The starting design was a 119-residue nanobody (VHH) directed against UPF0250 protein DD827_04520 from Gammaproteobacteria. In the model, it had no reliably defined position on the target. All structures and binding effects described here were computed, and none was measured experimentally.

Target sequence: MTEETENCEEDTLFEFPCEFPIKVMGADQEKLSEVLREALQQHSPECVDREFTLRPSSKGRFVGITVTITATSKPQLDAIYQALSDSKEVLVAL

Starting binder sequence: QVQLVESGGGLVQAGGTLKLSCAASGSGSVFVGMAWYRQAPGKQRELVASIDALGVIRYADSVKGRFTISKDNAENTLYLRMNSLKPEDTAVYYCKAEVYEIDPFYNYWGQGTQVTVSS

The two are predicted to dock like this:
């Protein structure tokens, strides 16, 4: 059961496990995919084979990739996003 | 939810200079590319200059060497400095932005600003 309360303390609002869409953008599709897979291999190995949805920008210069994972904790998500932010191939992670 | 507001247009004599501005607003927006387009009466809208998230700049052949595009990331404002203006540069100039959002990419246009170059 999700109890929606409007408060500033976020840890009372999360219920794990949950389905979480990770969205990344970059200029090189192959390298962006590799970085995303490596982050999943390290921090969410049960989801490493999840399907990537790819969407190119209007001129094809950039690509967005979405993967939905089963997130098990906030520290896990934080670790994934840190790994993504450390890569020069990831221009945006949402 | 991105809004683009152009300014800086006006009437100028041939050989003159104008600087156009496009102020971009909208929370949570990540710009992957911004551009200036123009449309003269009876003509198709055409690209004038663009700059992308990696800083790659393109110019239409008709404006190379005369126009300079730039972007101020702190103010989220796109500029077009137009030197050596000619009557054929007369057009409505539009700002365009491509943004990475919840639906990965979305395009926004401003309302346009008129540039008139008299001979």
């Amino acid at each position: 059961m999700t109890e929606e309360t409007e408060n500033c303390e976020e840890d009372t609002l999360f219920e794990f496990p949950c389905e979480f869409p990770i969205k990344v953008m970059g200029a090189d599709q192959e390298k962006l995919s590799e970085v995303l897979r490596e982050a999943l291999q390290q921090h969410s190995p049960e989801c490493v084979d999840r399907e990537f949805t790819l969407r190119p920008s209007s001129k094809g210069r950039f690509v967005g990739i979405t993967v939905t994972i089963t997130a098990t904790s906030k520290p896990q998500l934080d670790a994934i996003y840190q790994a993504l932010s450390d890569s020069k191939e990831v221009l945006v992670a949402l | 939810q991105v809004q683009l507001v152009e300014s800086g247009g006006g009437l100028v004599q041939a050989g003159g200079t104008l600087k156009l501005s496009c102020a971009a607003s909208g929370s949570g927006s990540v710009f992957v590319g911004m551009a200036w387009y123009r449309q003269a009466p009876g003509k198709q809208r055409e690209l004038v200059a663009s700059i992308d998230a990696l800083g790659v700049i393109r110019y239409a052949d008709s404006v190379k060497g005369r126009f300079t595009i730039s972007k101020d990331n702190a103010e989220n404002t796109l500029y077009l400095r137009m030197n050596s203006l000619k009557p054929e540069d007369t057009a409505v100039y539009y700002c365009k932005a491509e943004v990475y959002e919840i639906d990965p990419f979305y395009n926004y246009w401003g309302q346009g600003t008129q540039v008139t170059v008299s001979s």

Residues are numbered sequentially along each chain, without an antibody numbering scheme. All replacements were in the binder, and each variant was built on and compared with the parent sequence, meaning the best design up to that point.

## Variant 1: V32W/A53S

V32W/A53S rendered the binder less potent in predicted binding. It enlarged a CDR1 side chain and added a hydroxyl in CDR2. Neither parent nor variant could be placed reliably, so contacts offered no explanation.

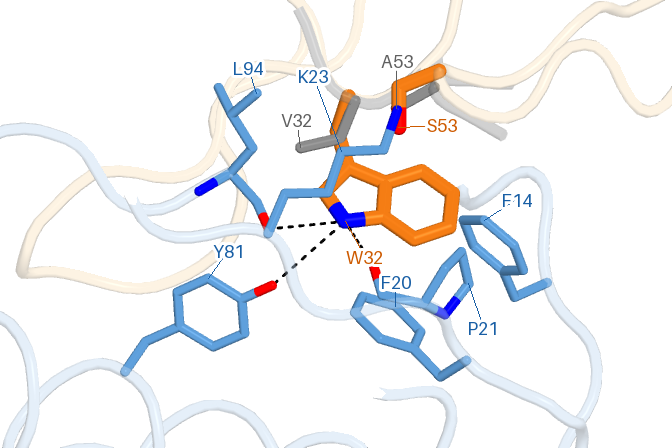
V32W/A53S near target F20, K23 and L94, with the parent laid onto the variant pose (old side chains gray, new ones orange, target residues blue). Each close-up shows one of several predicted models, with close polar atoms joined by dashes; the description keeps to bonds found in a majority of the models.

## Variant 2: E101F/F105W

The E101F/F105W variant was predicted to form a looser complex than the parent sequence. CDR3 lost a negative charge and gained aromatic bulk, but the binding mode stayed uncertain and the two effects could not be separated.

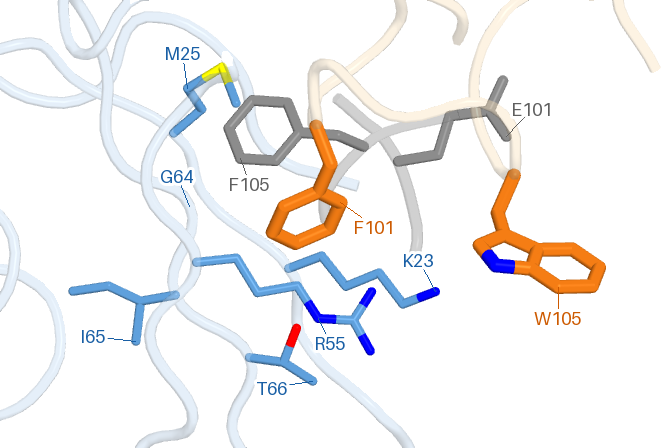
E101F/F105W near target K23, M25 and R55, with the parent laid onto the variant pose.

## Variant 3: D52F/R58Q

With D52F/R58Q, modelled binding got worse. Two charged CDR2 residues became neutral, one aromatic and one polar. Without a dependable pose, no particular interaction could be linked to the decline.

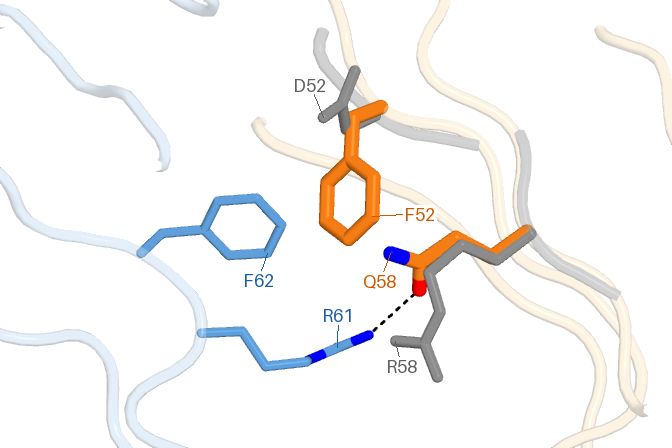
D52F/R58Q near target R61 and F62, with the parent superimposed on the variant.

## Variant 4: V32R/R58Q

After V32R/R58Q, predicted affinity was lower. The pair added a positive charge to CDR1 and removed one from CDR2. The interface remained unresolved, and either replacement could have been responsible.

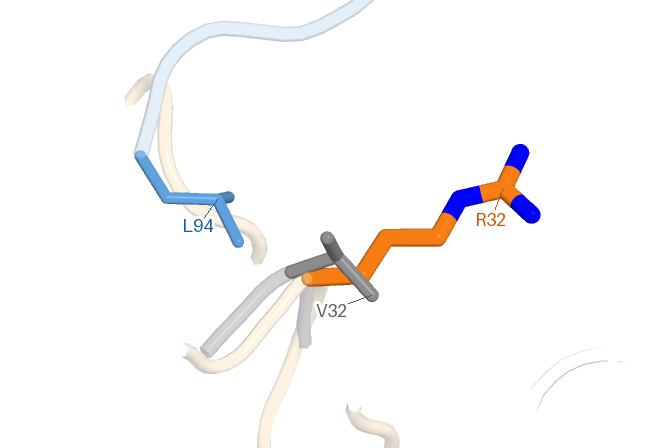
V32R near target L94, with the parent superimposed on the variant.

## Variant 5: D52S

The affinity of the D52S variant was estimated to be lower than that of the parent sequence. Serine is small and polar but uncharged, so the result suggested a role for the CDR2 carboxylate, although no partner could be assigned to it.

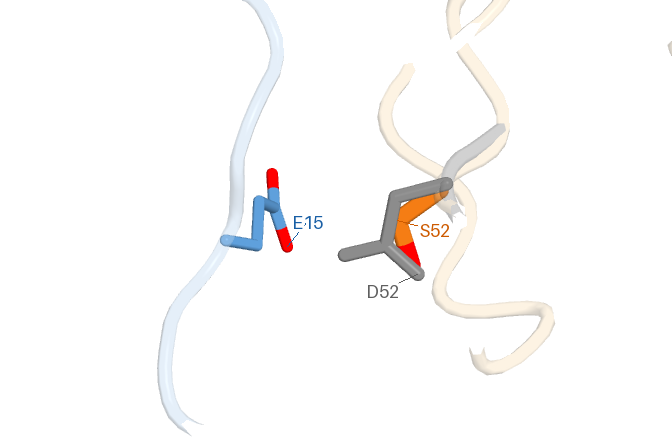
D52S near target E15, with the parent laid onto the variant pose.

## Variant 6: D52R

D52R weakened predicted affinity. This charge reversal also gave no trustworthy pose, but together with D52S it implied a preference for aspartate. The starting design remained the parent sequence.

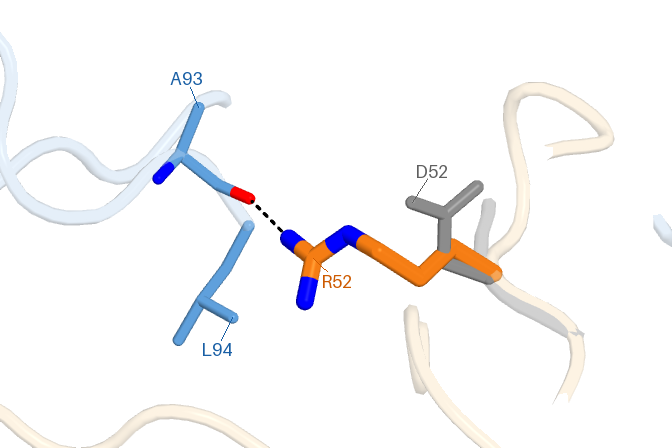
D52R near target A93 and L94, with the parent superimposed on the variant.

## Variant 7: V32Q

V32Q made the binder less potent in computed binding. A compact hydrophobic side chain may have suited this CDR1 position better than a longer polar one, though the placement was too uncertain to show why.

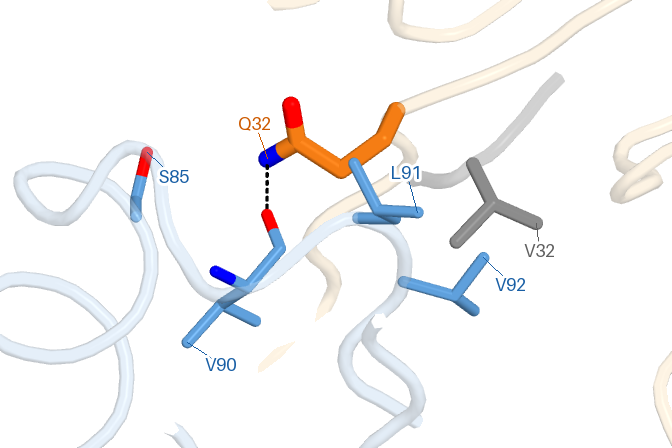
V32Q near target V90, L91 and V92, with the parent laid onto the variant pose.

## Variant 8: R58E

The R58E variant was predicted to bind far more tightly than the parent sequence. The binder now adopted a well-defined pose, in which E58 of CDR2 formed salt bridges with K59 and R61 in a target loop. Arginine would probably have been repelled by this basic pair, whereas glutamate complemented it. R58E was carried forward.

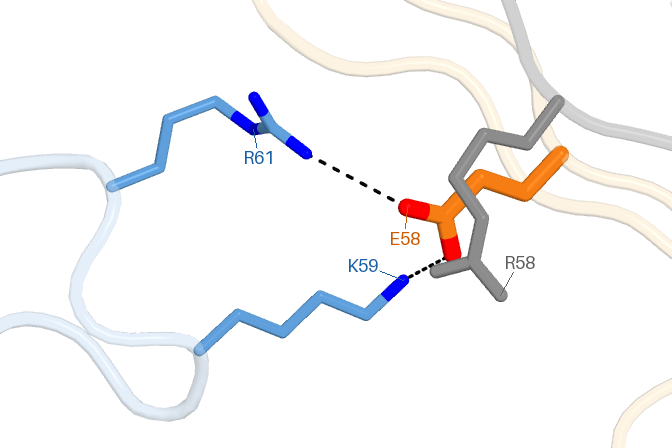
R58E with target K59 and R61.

## Variant 9: I102G/P104D

In the case of I102G/P104D, modelled binding got much better. The backbone hydrogen bond at CDR3 position 102 moved from target K23 to T66, while D104 lay against target R55, as proline had. Binder S50 lost a hydrogen bond to target K59, and binder Y100 lost contact with target V92.

Adding glycine and removing proline may have let the loop settle against the target's strands, with aspartate also suiting the positive charge of R55. Neither replacement was tested alone, and both were kept.

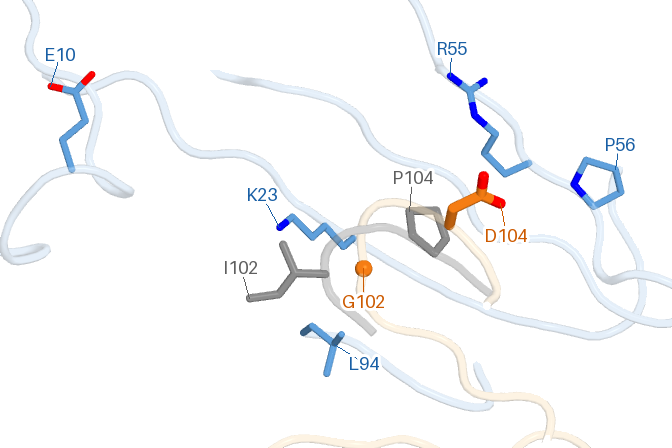
I102G/P104D with target K23, R55 and P56.

## Variant 10: A53I

After A53I, predicted affinity was about the same. Both side chains at this CDR2 position rested against target F62. Binder Y100 regained contact with target V92, while binder G102 lost its backbone hydrogen bond to target T66. The extra bulk appeared to be tolerated without benefit, and alanine was retained.

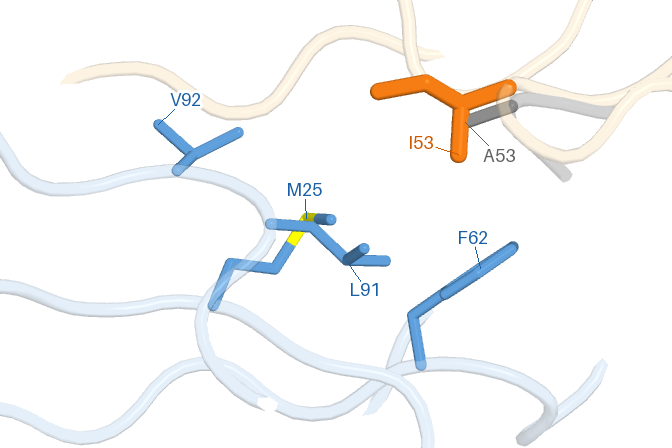
A53I with target M25, F62 and V92.

## Variant 11: Y100E

The affinity of the Y100E variant was estimated to be far below that of the parent sequence. In CDR3, Y100 had hydrogen-bonded to the backbone of target V24 and packed against target V24, M25, G64 and L94. With glutamate, the pose was no longer reliable, plausibly because a charged group was a poor substitute for an aromatic ring on this largely nonpolar surface.

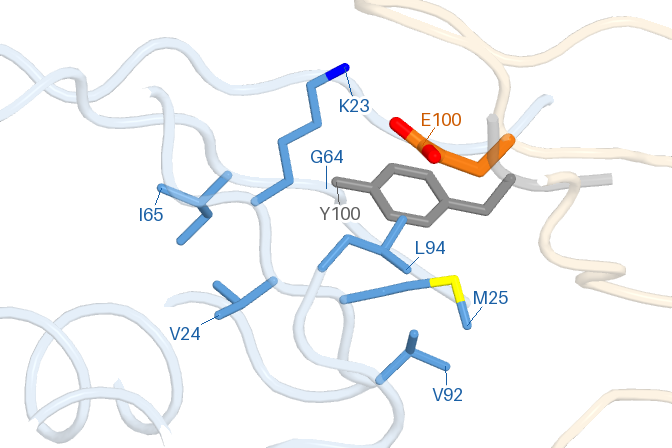
Y100E with target V24, M25, G64 and L94.

## Variant 12: Y100L

Y100L greatly weakened predicted affinity. Of the tyrosine's contacts, leucine kept only the packing against target M25. Binder V32 also separated from that methionine, and the bond from binder G102 to target T66 disappeared. A new salt bridge between binder D103 and target K23 did not compensate. Hydrophobicity thus seemed insufficient without the reach and hydroxyl of tyrosine.

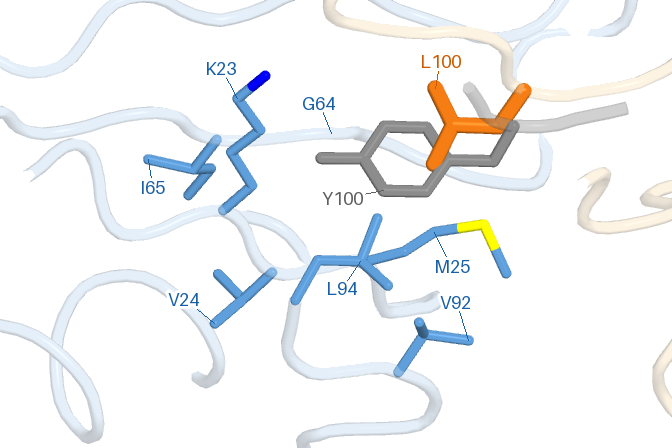
Y100L with target K23, V24, M25 and L94.

## Variant 13: E98R/E101I

E98R/E101I rendered the binder far less potent in predicted binding. In the parent's CDR3, E98 had lain against target S57 and S58 and hydrogen-bonded to the side chain and backbone of S58, whereas E101 only grazed target L94. The variant could not be placed with confidence. Losing those bonds and bringing arginine near a basic loop was a plausible cause, but a contribution from E101I could not be excluded.

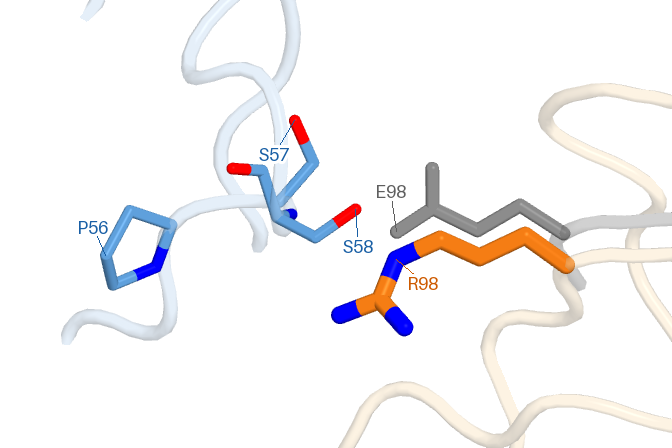
E98R with target P56, S57 and S58.

## Variant 14: Y100R

The Y100R complex was predicted to be much looser than that of the parent sequence. Arginine preserved the hydrogen bond to the target V24 backbone and the contact with G64, but not the packing against V24, M25 and L94. Binder G102 and F105 lost contacts with target T66 and F62, respectively, while binder V30 gained one with target M25 and binder D103 bonded to T66. Taken together, the replacements of Y100 suggested that both ring packing and hydrogen bonding mattered.

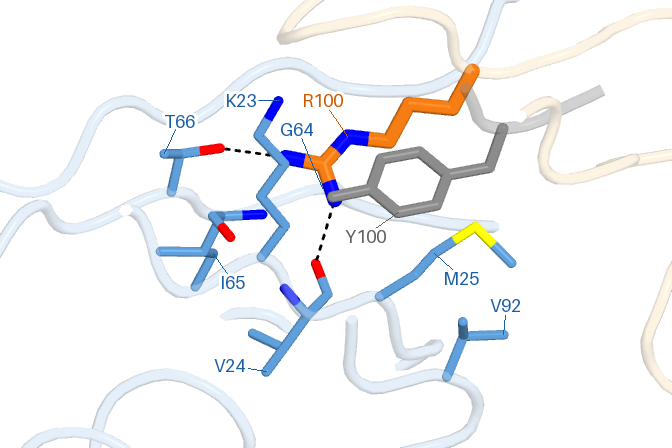
Y100R with target V24, M25, G64 and T66.

## Variant 15: V32L

With V32L, computed binding got worse. Leucine touched target M25 and F62, as valine had, and binder Y100 gained contact with target V92, so the contacts did not explain the decline. The shorter, β-branched valine may simply have fitted better, consistent with the other variants at this position.

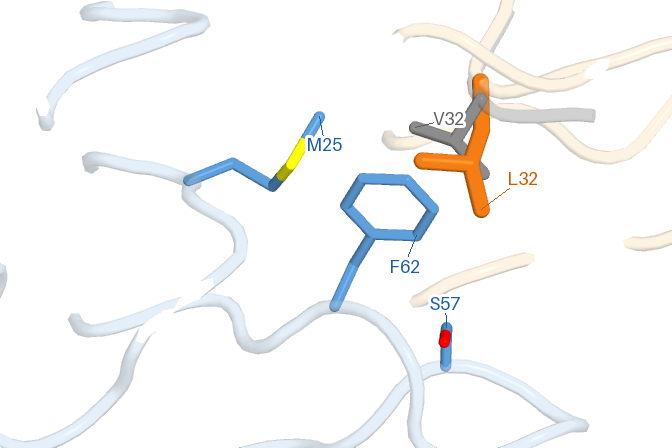
V32L with target M25, S57 and F62.

## Variant 16: D52W/F105H

After D52W/F105H, predicted affinity was much lower, and the pose became uncertain. Binder D52 had formed a salt bridge with target R61 and touched F62. Binder F105 had nestled among target M25, R55, P56, S57, F62, V63 and G64. Tryptophan removed the complementary charge, and histidine offered a smaller, more polar ring, so either or both could have caused the loss.

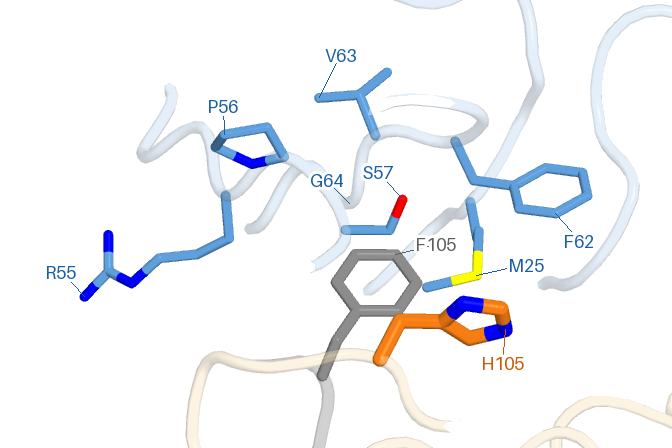
F105H with target M25, R55, F62 and neighbouring residues.

## Variant 17: N107Q

The affinity of the N107Q variant was estimated to be close to that of the parent sequence. In CDR3, asparagine had only brushed target S58, whereas the longer glutamine hydrogen-bonded to it. The cost of desolvating and ordering a flexible side chain may have offset that bond, and N107 was retained.

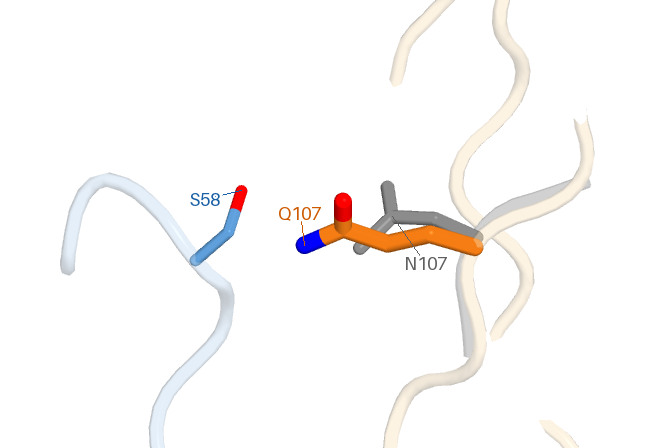
N107Q with target S58.

## Variant 18: G33D

G33D improved predicted affinity. Glycine at this CDR1 position had made no persistent target contact, whereas aspartate formed a salt bridge with target K59. Binder S50 and N107 also gained hydrogen bonds to target K59 and S58, respectively. The added acid probably reinforced the polar network around the basic loop, and it was kept.

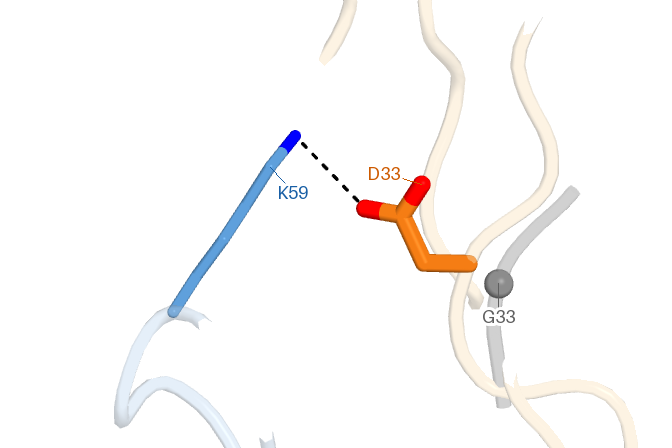
G33D with target K59.

## Final design and target preferences

The best design overall was G33D/R58E/I102G/P104D. It had a confidently modelled interface and was predicted to bind far better than the starting design.

Final binder sequence: QVQLVESGGGLVQAGGTLKLSCAASGSGSVFVDMAWYRQAPGKQRELVASIDALGVIEYADSVKGRFTISKDNAENTLYLRMNSLKPEDTAVYYCKAEVYEGDDFYNYWGQGTQVTVSS

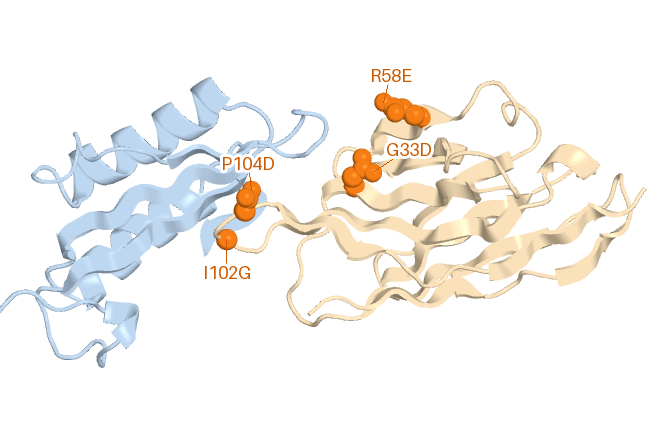
The final complex, with the target pale blue, the binder pale orange and side chains that differ from the start as orange spheres.

The predictions favored acidic binder residues facing the target's basic side chains. In the final model, binder D33 and E58 paired with target K59, binder D52 and E58 with target R61, and binder D104 with target R55. Binder E98 and N107 added hydrogen bonds to target S58. They also favored two aromatic anchors in CDR3: tyrosine at 100, which combined packing on the target's strands with a hydrogen bond to their backbone, and phenylalanine at 105, against the surface around target M25 and F62. Compact valine suited binder position 32, and glycine at 102 was favored in combination with D104.

The predictions argued against arginine at binder position 58, removing the acid at 52, enlarging V32, or exchanging Y100 for a charged or aliphatic residue. Binder E98 and F105 also appeared worth preserving, although each was replaced only alongside another residue. Extra bulk at binder position 53 and a longer amide at 107 brought no predicted advantage.